Shaping a minibinder for a bacterial corrinoid adenosyltransferase

The surface this binder covered on corrinoid adenosyltransferase combined loops bearing oily side chains and exposed backbone with helices carrying both hydrophobic and charged residues. All structures and outcomes here were computed, and would take experiments to confirm.

Target sequence: MPDKTFDDPRIALNRIYTKGGDKGETALAGGQRVPKDSVRIEAYGTVDELNAFIGLACVTCGEETANAGRLGKLGHILRRVQHELFNLGSQLSTLPKDLHPKQARITPAEIEQLEREIDAMNEELPALRSFVLPGGTRLNAELHAARTICRRAERLTVALARIEETPPDAIRYLNRLSDALFVWSRWANHVLGVPEVLWEPNRAASGQPASDKKD

Starting binder: MTDEEMLEKLKEFLVEWFKKSNATEEEAKELAELAEYFPSPEEARQYMKENPSMGLDPDEFLAR

The predicted pose of the binder on its target:
Amino acid sequence: MPDKTFDDPRIALNRIYTKGGDKGETALAGGQRVPKDSVRIEAYGTVDELNAFIGLACVTCGEETANAGRLGKLGHILRRVQHELFNLGSQLSTLPKDLHPKQARITPAEIEQLEREIDAMNEELPALRSFVLPGGTRLNAELHAARTICRRAERLTVALARIEETPPDAIRYLNRLSDALFVWSRWANHVLGVPEVLWEPNRAASGQPASDKKD
Amino acid sequence: MTDEEMLEKLKEFLVEWFKKSNATEEEAKELAELAEYFPSPEEARQYMKENPSMGLDPDEFLAR
Repeated sequence: MPDKTFDDPRIALNRIYTKGGDKGETALAGGQRVPKDSVRIEAYGTVDELNAFIGLACVTCGEETANAGRLGKLGHILRRVQHELFNLGSQLSTLPKDLHPKQARITPAEIEQLEREIDAMNEELPALRSFVLPGGTRLNAELHAARTICRRAERLTVALARIEETPPDAIRYLNRLSDALFVWSRWANHVLGVPEVLWEPNRAASGQPASDKKD
Repeated sequence: MTDEEMLEKLKEFLVEWFKKSNATEEEAKELAELAEYFPSPEEARQYMKENPSMGLDPDEFLAR
């Protein structure tokens, strides 16, 4: 039997972490312990990741000085989306039986607002001349990163919906938000006066020689 | 479904997609030819499924 044979003074330390997550488990909002890699955890964890990238784009909107009035509009929309994503994450982290009647949630109203914003900004855009690549401006690239994360969040929420009841508007909201992020990425380049980065078909690399200029 | 049939239905999808991105009907038909630059119609389909939908689904066009 090992005895502690010396007494080191123990200094009480303030700790800002807990040990509850060290076993690869976490708690849902209702206190249920689940594996950290469960589909539910992955779904709302990806919504949290999405929210961080929306926040990055929001910061970038605030740093642009040449078009501060117009990019300020997008920044306000992105901040609203951050609140909506927080509410969605809360819904996804809560088992259906534990949802409170007054708990903030995504509703058709939020989806309809996205649709109005998509339509309004799309009307300002020139005709698209090819498939786009992310880029041109930093803001465009950030919005595209958020878009791809949003699509992953949607896929995970679909996967969750196959095995558990999910918030009724979650998938539609994420689907619409990914469309909004696409339009906003184009709009960002447009407002900043930077050309779209367009996919150039790689005909020469496909095994066909590039056409010589016609003699 | 043959690759040729699949390609034509994916071009129909792209016509509508480019029109939602503000192309005219004539411009969208020209742009739909971009589907031919993918290594195969299945790769074109996968790209179109990963791209923003704008309320469209390429698989609905394939089912027509």

The binder had 64 residues, so all residues numbered above 100 belong to the target. Initially, its first helix lay against L128, F131 and F182, its second reached W199 and P201, and its third helix and the following loop met R151 and D179. A script made replacements in the running best, beginning with the starting binder.

1. F18->W + Y37->H scored far below the starting binder. F18 had rested against the target's L128, S130 and F131, and Y37 against W199 and P201. The new design could not be placed reliably on the target. Tryptophan may have been too bulky, but this pair alone could not show that.

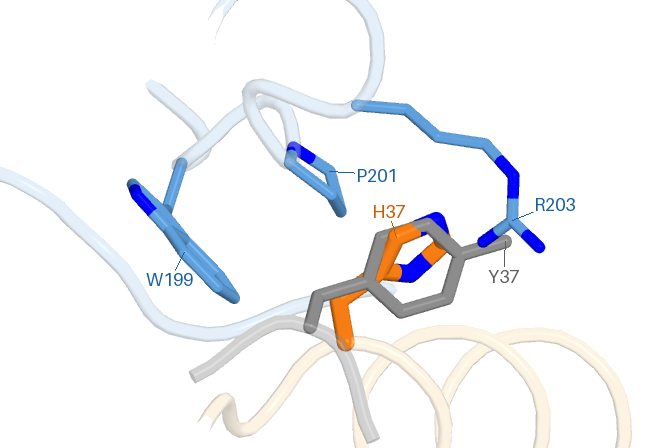
Y37->H overlaid on the earlier pose, with the old side chain gray, the new one orange, and target W199, P201 and R203 blue. Dashes in these pictures mark polar contacts in a single prediction; a bond that most other predictions lack is treated as absent in the text.

2. F18->L + N22->Y also scored far below the starting binder, with no dependable pose. Leucine removed an aromatic ring, while tyrosine removed the amide that had hydrogen-bonded to the backbone of target N122 and L125. Either loss could have mattered.

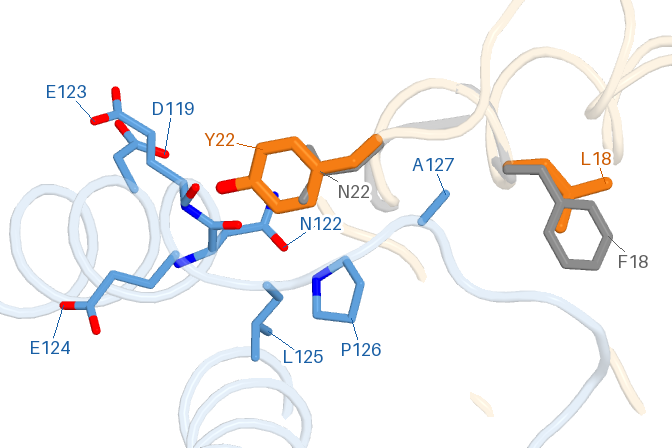
N22->Y + F18->L overlaid on the earlier pose, near target N122, L125 and A127.

3. S21->L + P52->V scored far above the starting binder and became the running best. L21 kept serine's backbone hydrogen bond and contact with L128 while also reaching F182, plausibly filling a hydrophobic gap. Position 52 switched from F182 to F131, M54 settled against D179, and F18 left F131. The two replacements' contributions could not be separated.

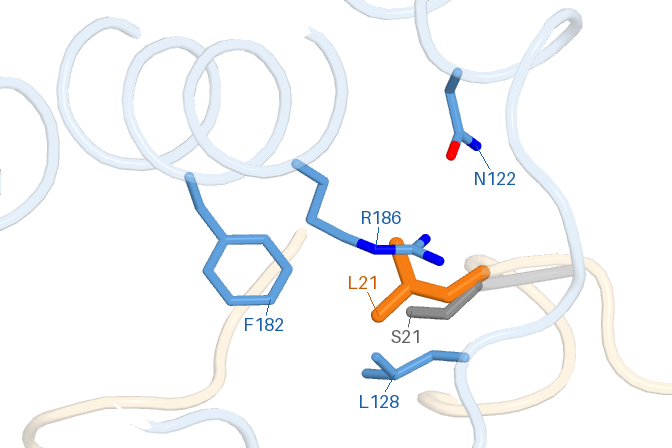
S21->L among target N122, L128, F182 and R186.

4. With F18->D + L31->S, the design scored far below the running best. F18 had touched L128 and S130, and L31 had leaned on R129. No reliable pose emerged, perhaps because small polar groups were poor substitutes for two hydrophobic side chains along this loop.

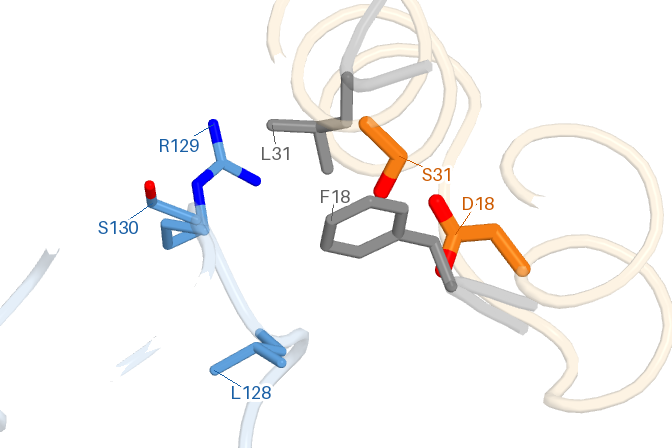
F18->D + L31->S overlaid on the earlier pose, beside target L128, R129 and S130.

5. E27->A + Y37->H scored about level with the running best and was not kept. Alanine gave up a salt bridge to R129, while histidine's ring preserved the contacts with W199 and P201. This tolerance suggested that F18->W had been the main problem in design 1.

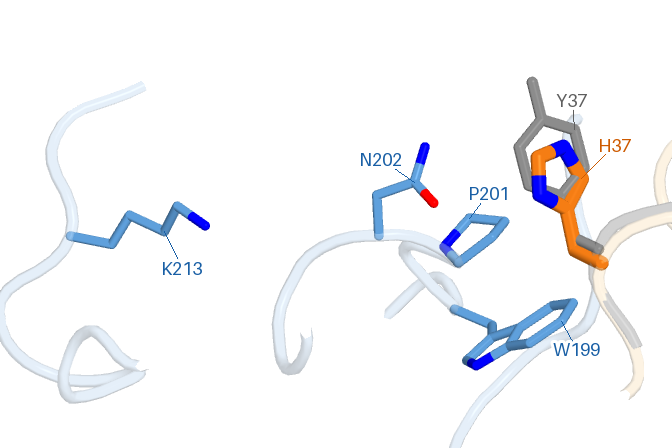
Y37->H beside target W199, P201 and N202.

6. L21->M + E50->D scored much the same as the running best, which stayed in place. Methionine, also hydrophobic, reproduced leucine's contacts with L128 and F182, and F18 regained F131. The shorter D50 kept the backbone hydrogen bond to R151 but lost a salt bridge to R155, which therefore seemed dispensable.

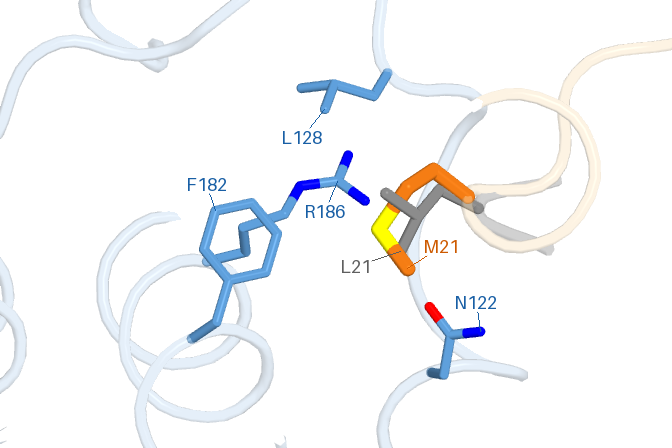
L21->M near target L128, F182 and R186.

7. L21->M + L34->N scored far below the running best. M21 behaved as in design 6, pointing to position 34 as the likely cause. Leucine there had spanned S130, F131, W199 and P201, whereas polar asparagine reached only P201 and lost both aromatic partners.

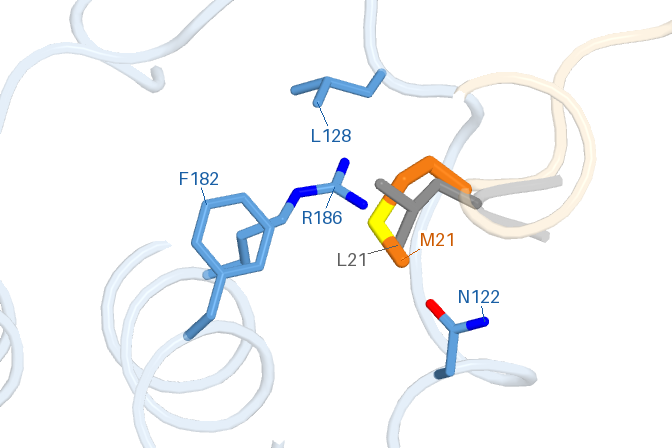
L21->M with target N122, L128 and F182.

8. L31->A + E43->Q scored roughly even with the running best and was set aside. Alanine still touched R129, and the binder's F18 and E27 now lay against that arginine too, possibly compensating for the smaller side chain. Position 43 had no stable target contact before or after.

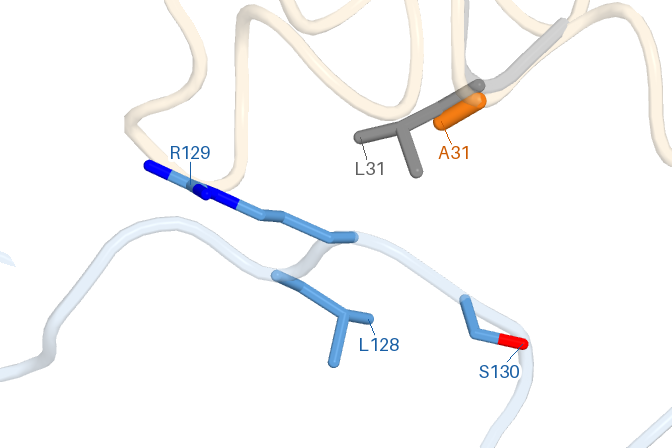
L31->A alongside target L128, R129 and S130.

9. The pair L14->I + F18->L scored far below the running best. I14 still met F131, but L18 held only L128, losing S130, and the binder's W17 came away from F182. Both replacements were hydrophobic, so side-chain shape appeared to matter along this helix as well as oiliness.

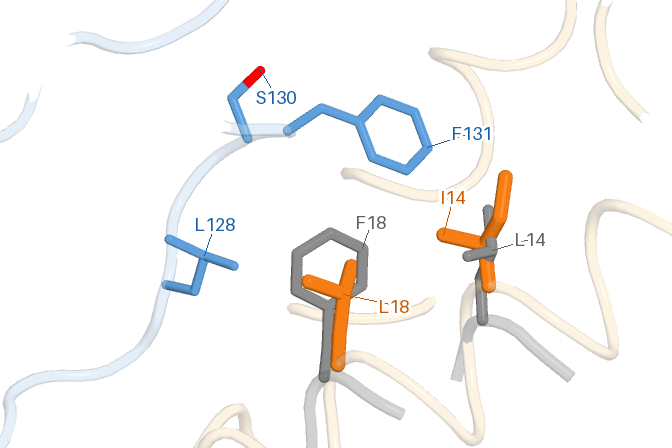
F18->L + L14->I with target L128, S130 and F131.

10. L21->Q + S53->D scored below the running best. Glutamine kept its hold on L128 but lost F182. S53 had hydrogen-bonded to D179; aspartate instead formed a salt bridge with R151 while placing its negative charge near that of D179. M54 gained F182 but lost V183 and its backbone bond to D179. Reduced packing and charge repulsion were both plausible causes.

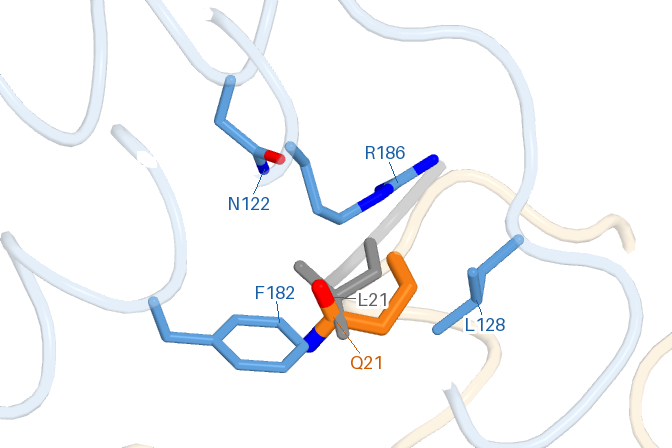
L21->Q amid target N122, L128, F182 and R186.

11. E33->K + K49->M scored above the running best, and both replacements were carried forward. Position 33 made no lasting target contact in either form, and M49 kept lysine's backbone hydrogen bond to R151. The contacts did not explain the gain.

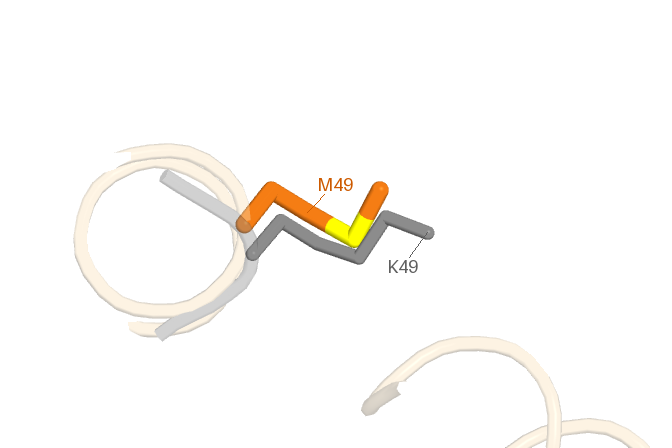
K49->M, with no target residue near enough to be drawn.

12. L31->G + M54->F scored below the new running best. Phenylalanine retained methionine's contacts with D179 and V183 and added I118. Glycine, however, only grazed R129, and although F18 now touched that arginine, the salt bridge from E27 disappeared. Glycine may have loosened the second helix, though a cost from the larger F54 could not be excluded.

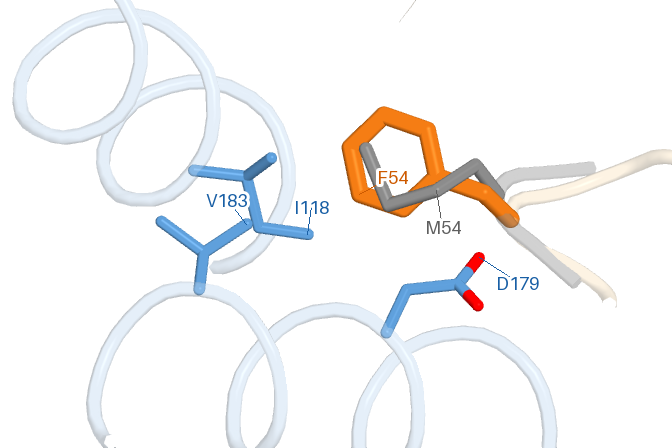
M54->F beside target I118, D179 and V183.

13. With W17->F + Y47->V, the design scored below the running best. Tryptophan had bridged L128, F131 and F182, while the smaller phenylalanine reached only L128. Valine lost tyrosine's contact with F131. The binder's E27 and N51 also lost their links to R129 and R147, respectively. Shrinking both side chains probably left the hydrophobic patch less well covered.

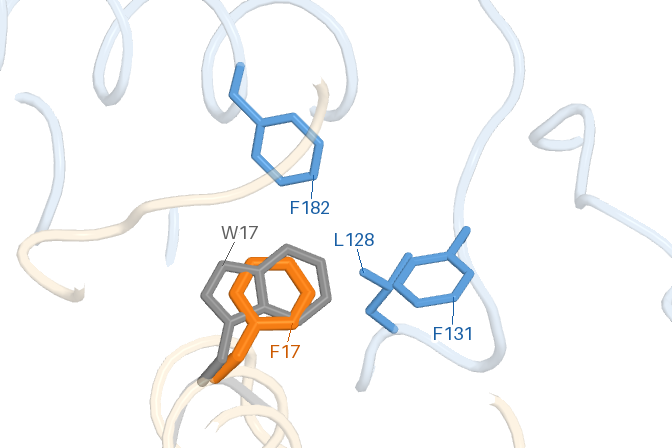
W17->F with target L128, F131 and F182.

14. K20->E + Y47->H scored below the running best. E20 preserved the backbone hydrogen bond to N122, and H47 still lay against F131, although M54 no longer rested on D179. These contacts explained little; the charge reversal or the more polar ring may have been responsible.

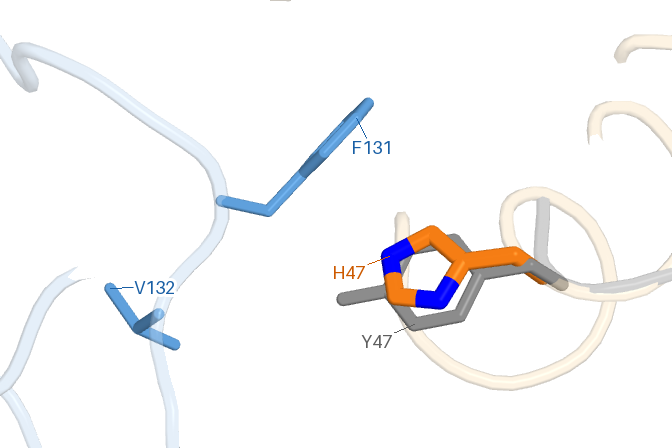
Y47->H next to target F131 and V132.

15. K20->T + L21->I scored far below the running best. T20 kept the backbone bond to N122. I21 still touched L128 but lost both the backbone hydrogen bond to it and the contact with F182, while F18 shifted from L128 and S130 to F131. Threonine and isoleucine both branch close to the backbone, which may have distorted the end of the first helix.

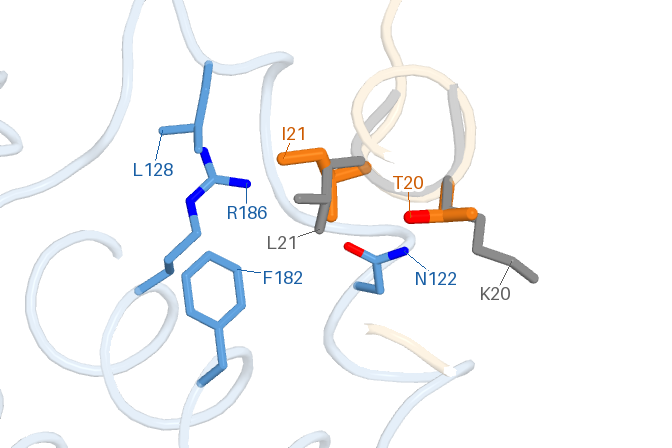
L21->I + K20->T near target N122, L128 and F182.

16. A23->I + L34->M likewise scored far below the running best. Alanine had only brushed A127, whereas isoleucine pressed against A127, L128 and R129. Methionine kept all of leucine's partners, yet F18 lost L128 and Y37 lost W199. The new side chains may have displaced neighbours whose contacts were worth more.

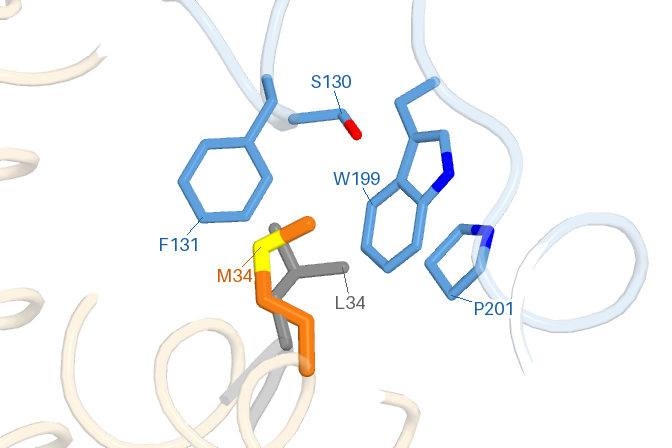
L34->M among target S130, F131, W199 and P201.

17. W17->R + S53->Q scored below the running best. Arginine lost L128 and merely skimmed F131 and F182, as might be expected of a charged group on an oily patch. Glutamine lost serine's hydrogen bond to D179, hardly reaching that residue or R151, and V52 moved from F131 to F182. Either replacement could have caused the drop.

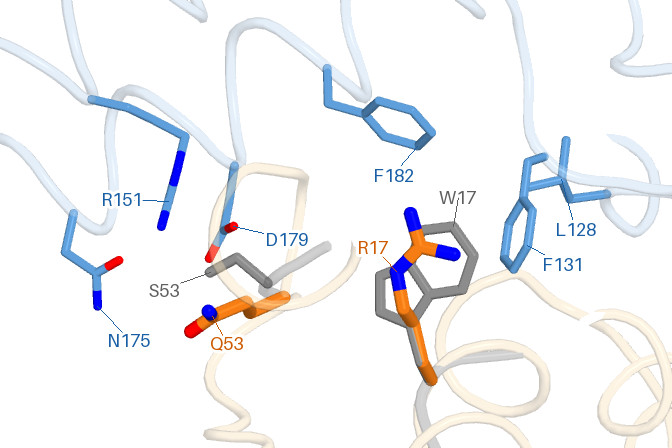
W17->R + S53->Q with target L128, F131, R151, D179 and F182.

Design 11 was the best overall, carrying S21->L + E33->K + K49->M + P52->V. It scored far above the starting binder, and its interface was predicted with confidence.

Final binder: MTDEEMLEKLKEFLVEWFKKLNATEEEAKELAKLAEYFPSPEEARQYMMENVSMGLDPDEFLAR

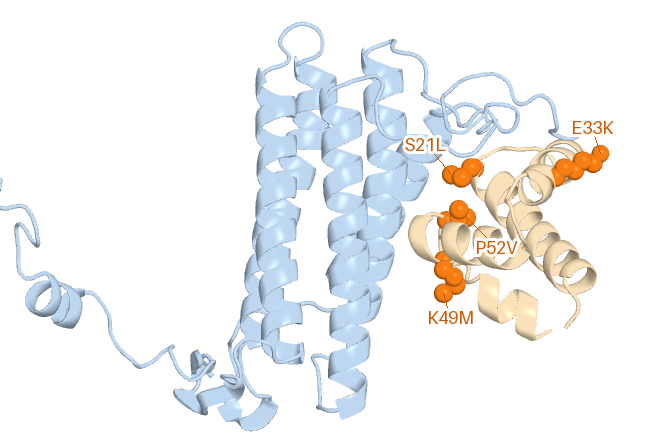
The final complex, with the target pale blue, the binder pale orange, and side chains that differ from the start as orange spheres.

The predictions favored closely fitted hydrophobic cover over the target's L128, F131 and F182. On the binder, that meant tryptophan at 17, phenylalanine at 18, and leucine or methionine at 21, supported by L14, Y47 and V52. Leucine at 34 joined this patch to W199 and P201, where either tyrosine or histidine served at 37.

Around that core, the favored designs kept hydrogen bonds from binder positions 20 to 22 to the target's N122, L125 and L128, and from positions 49 to 55 to R147, R151 and D179. Many used backbone atoms, with asparagine at 22 and a small, neutral serine at 53 supplying side-chain partners. The salt bridges to R129 and R155 appeared optional, and position 31 accepted alanine.

Because replacements came in pairs, the things to avoid remained inferences. The predictions disfavored designs that replaced F18, put polar side chains at 17, 21 or 34, shrank Y47, or placed an acid beside the target's D179. They also went against glycine at 31, branching near the backbone at 20 and 21, and extra bulk at 23 combined with methionine at 34.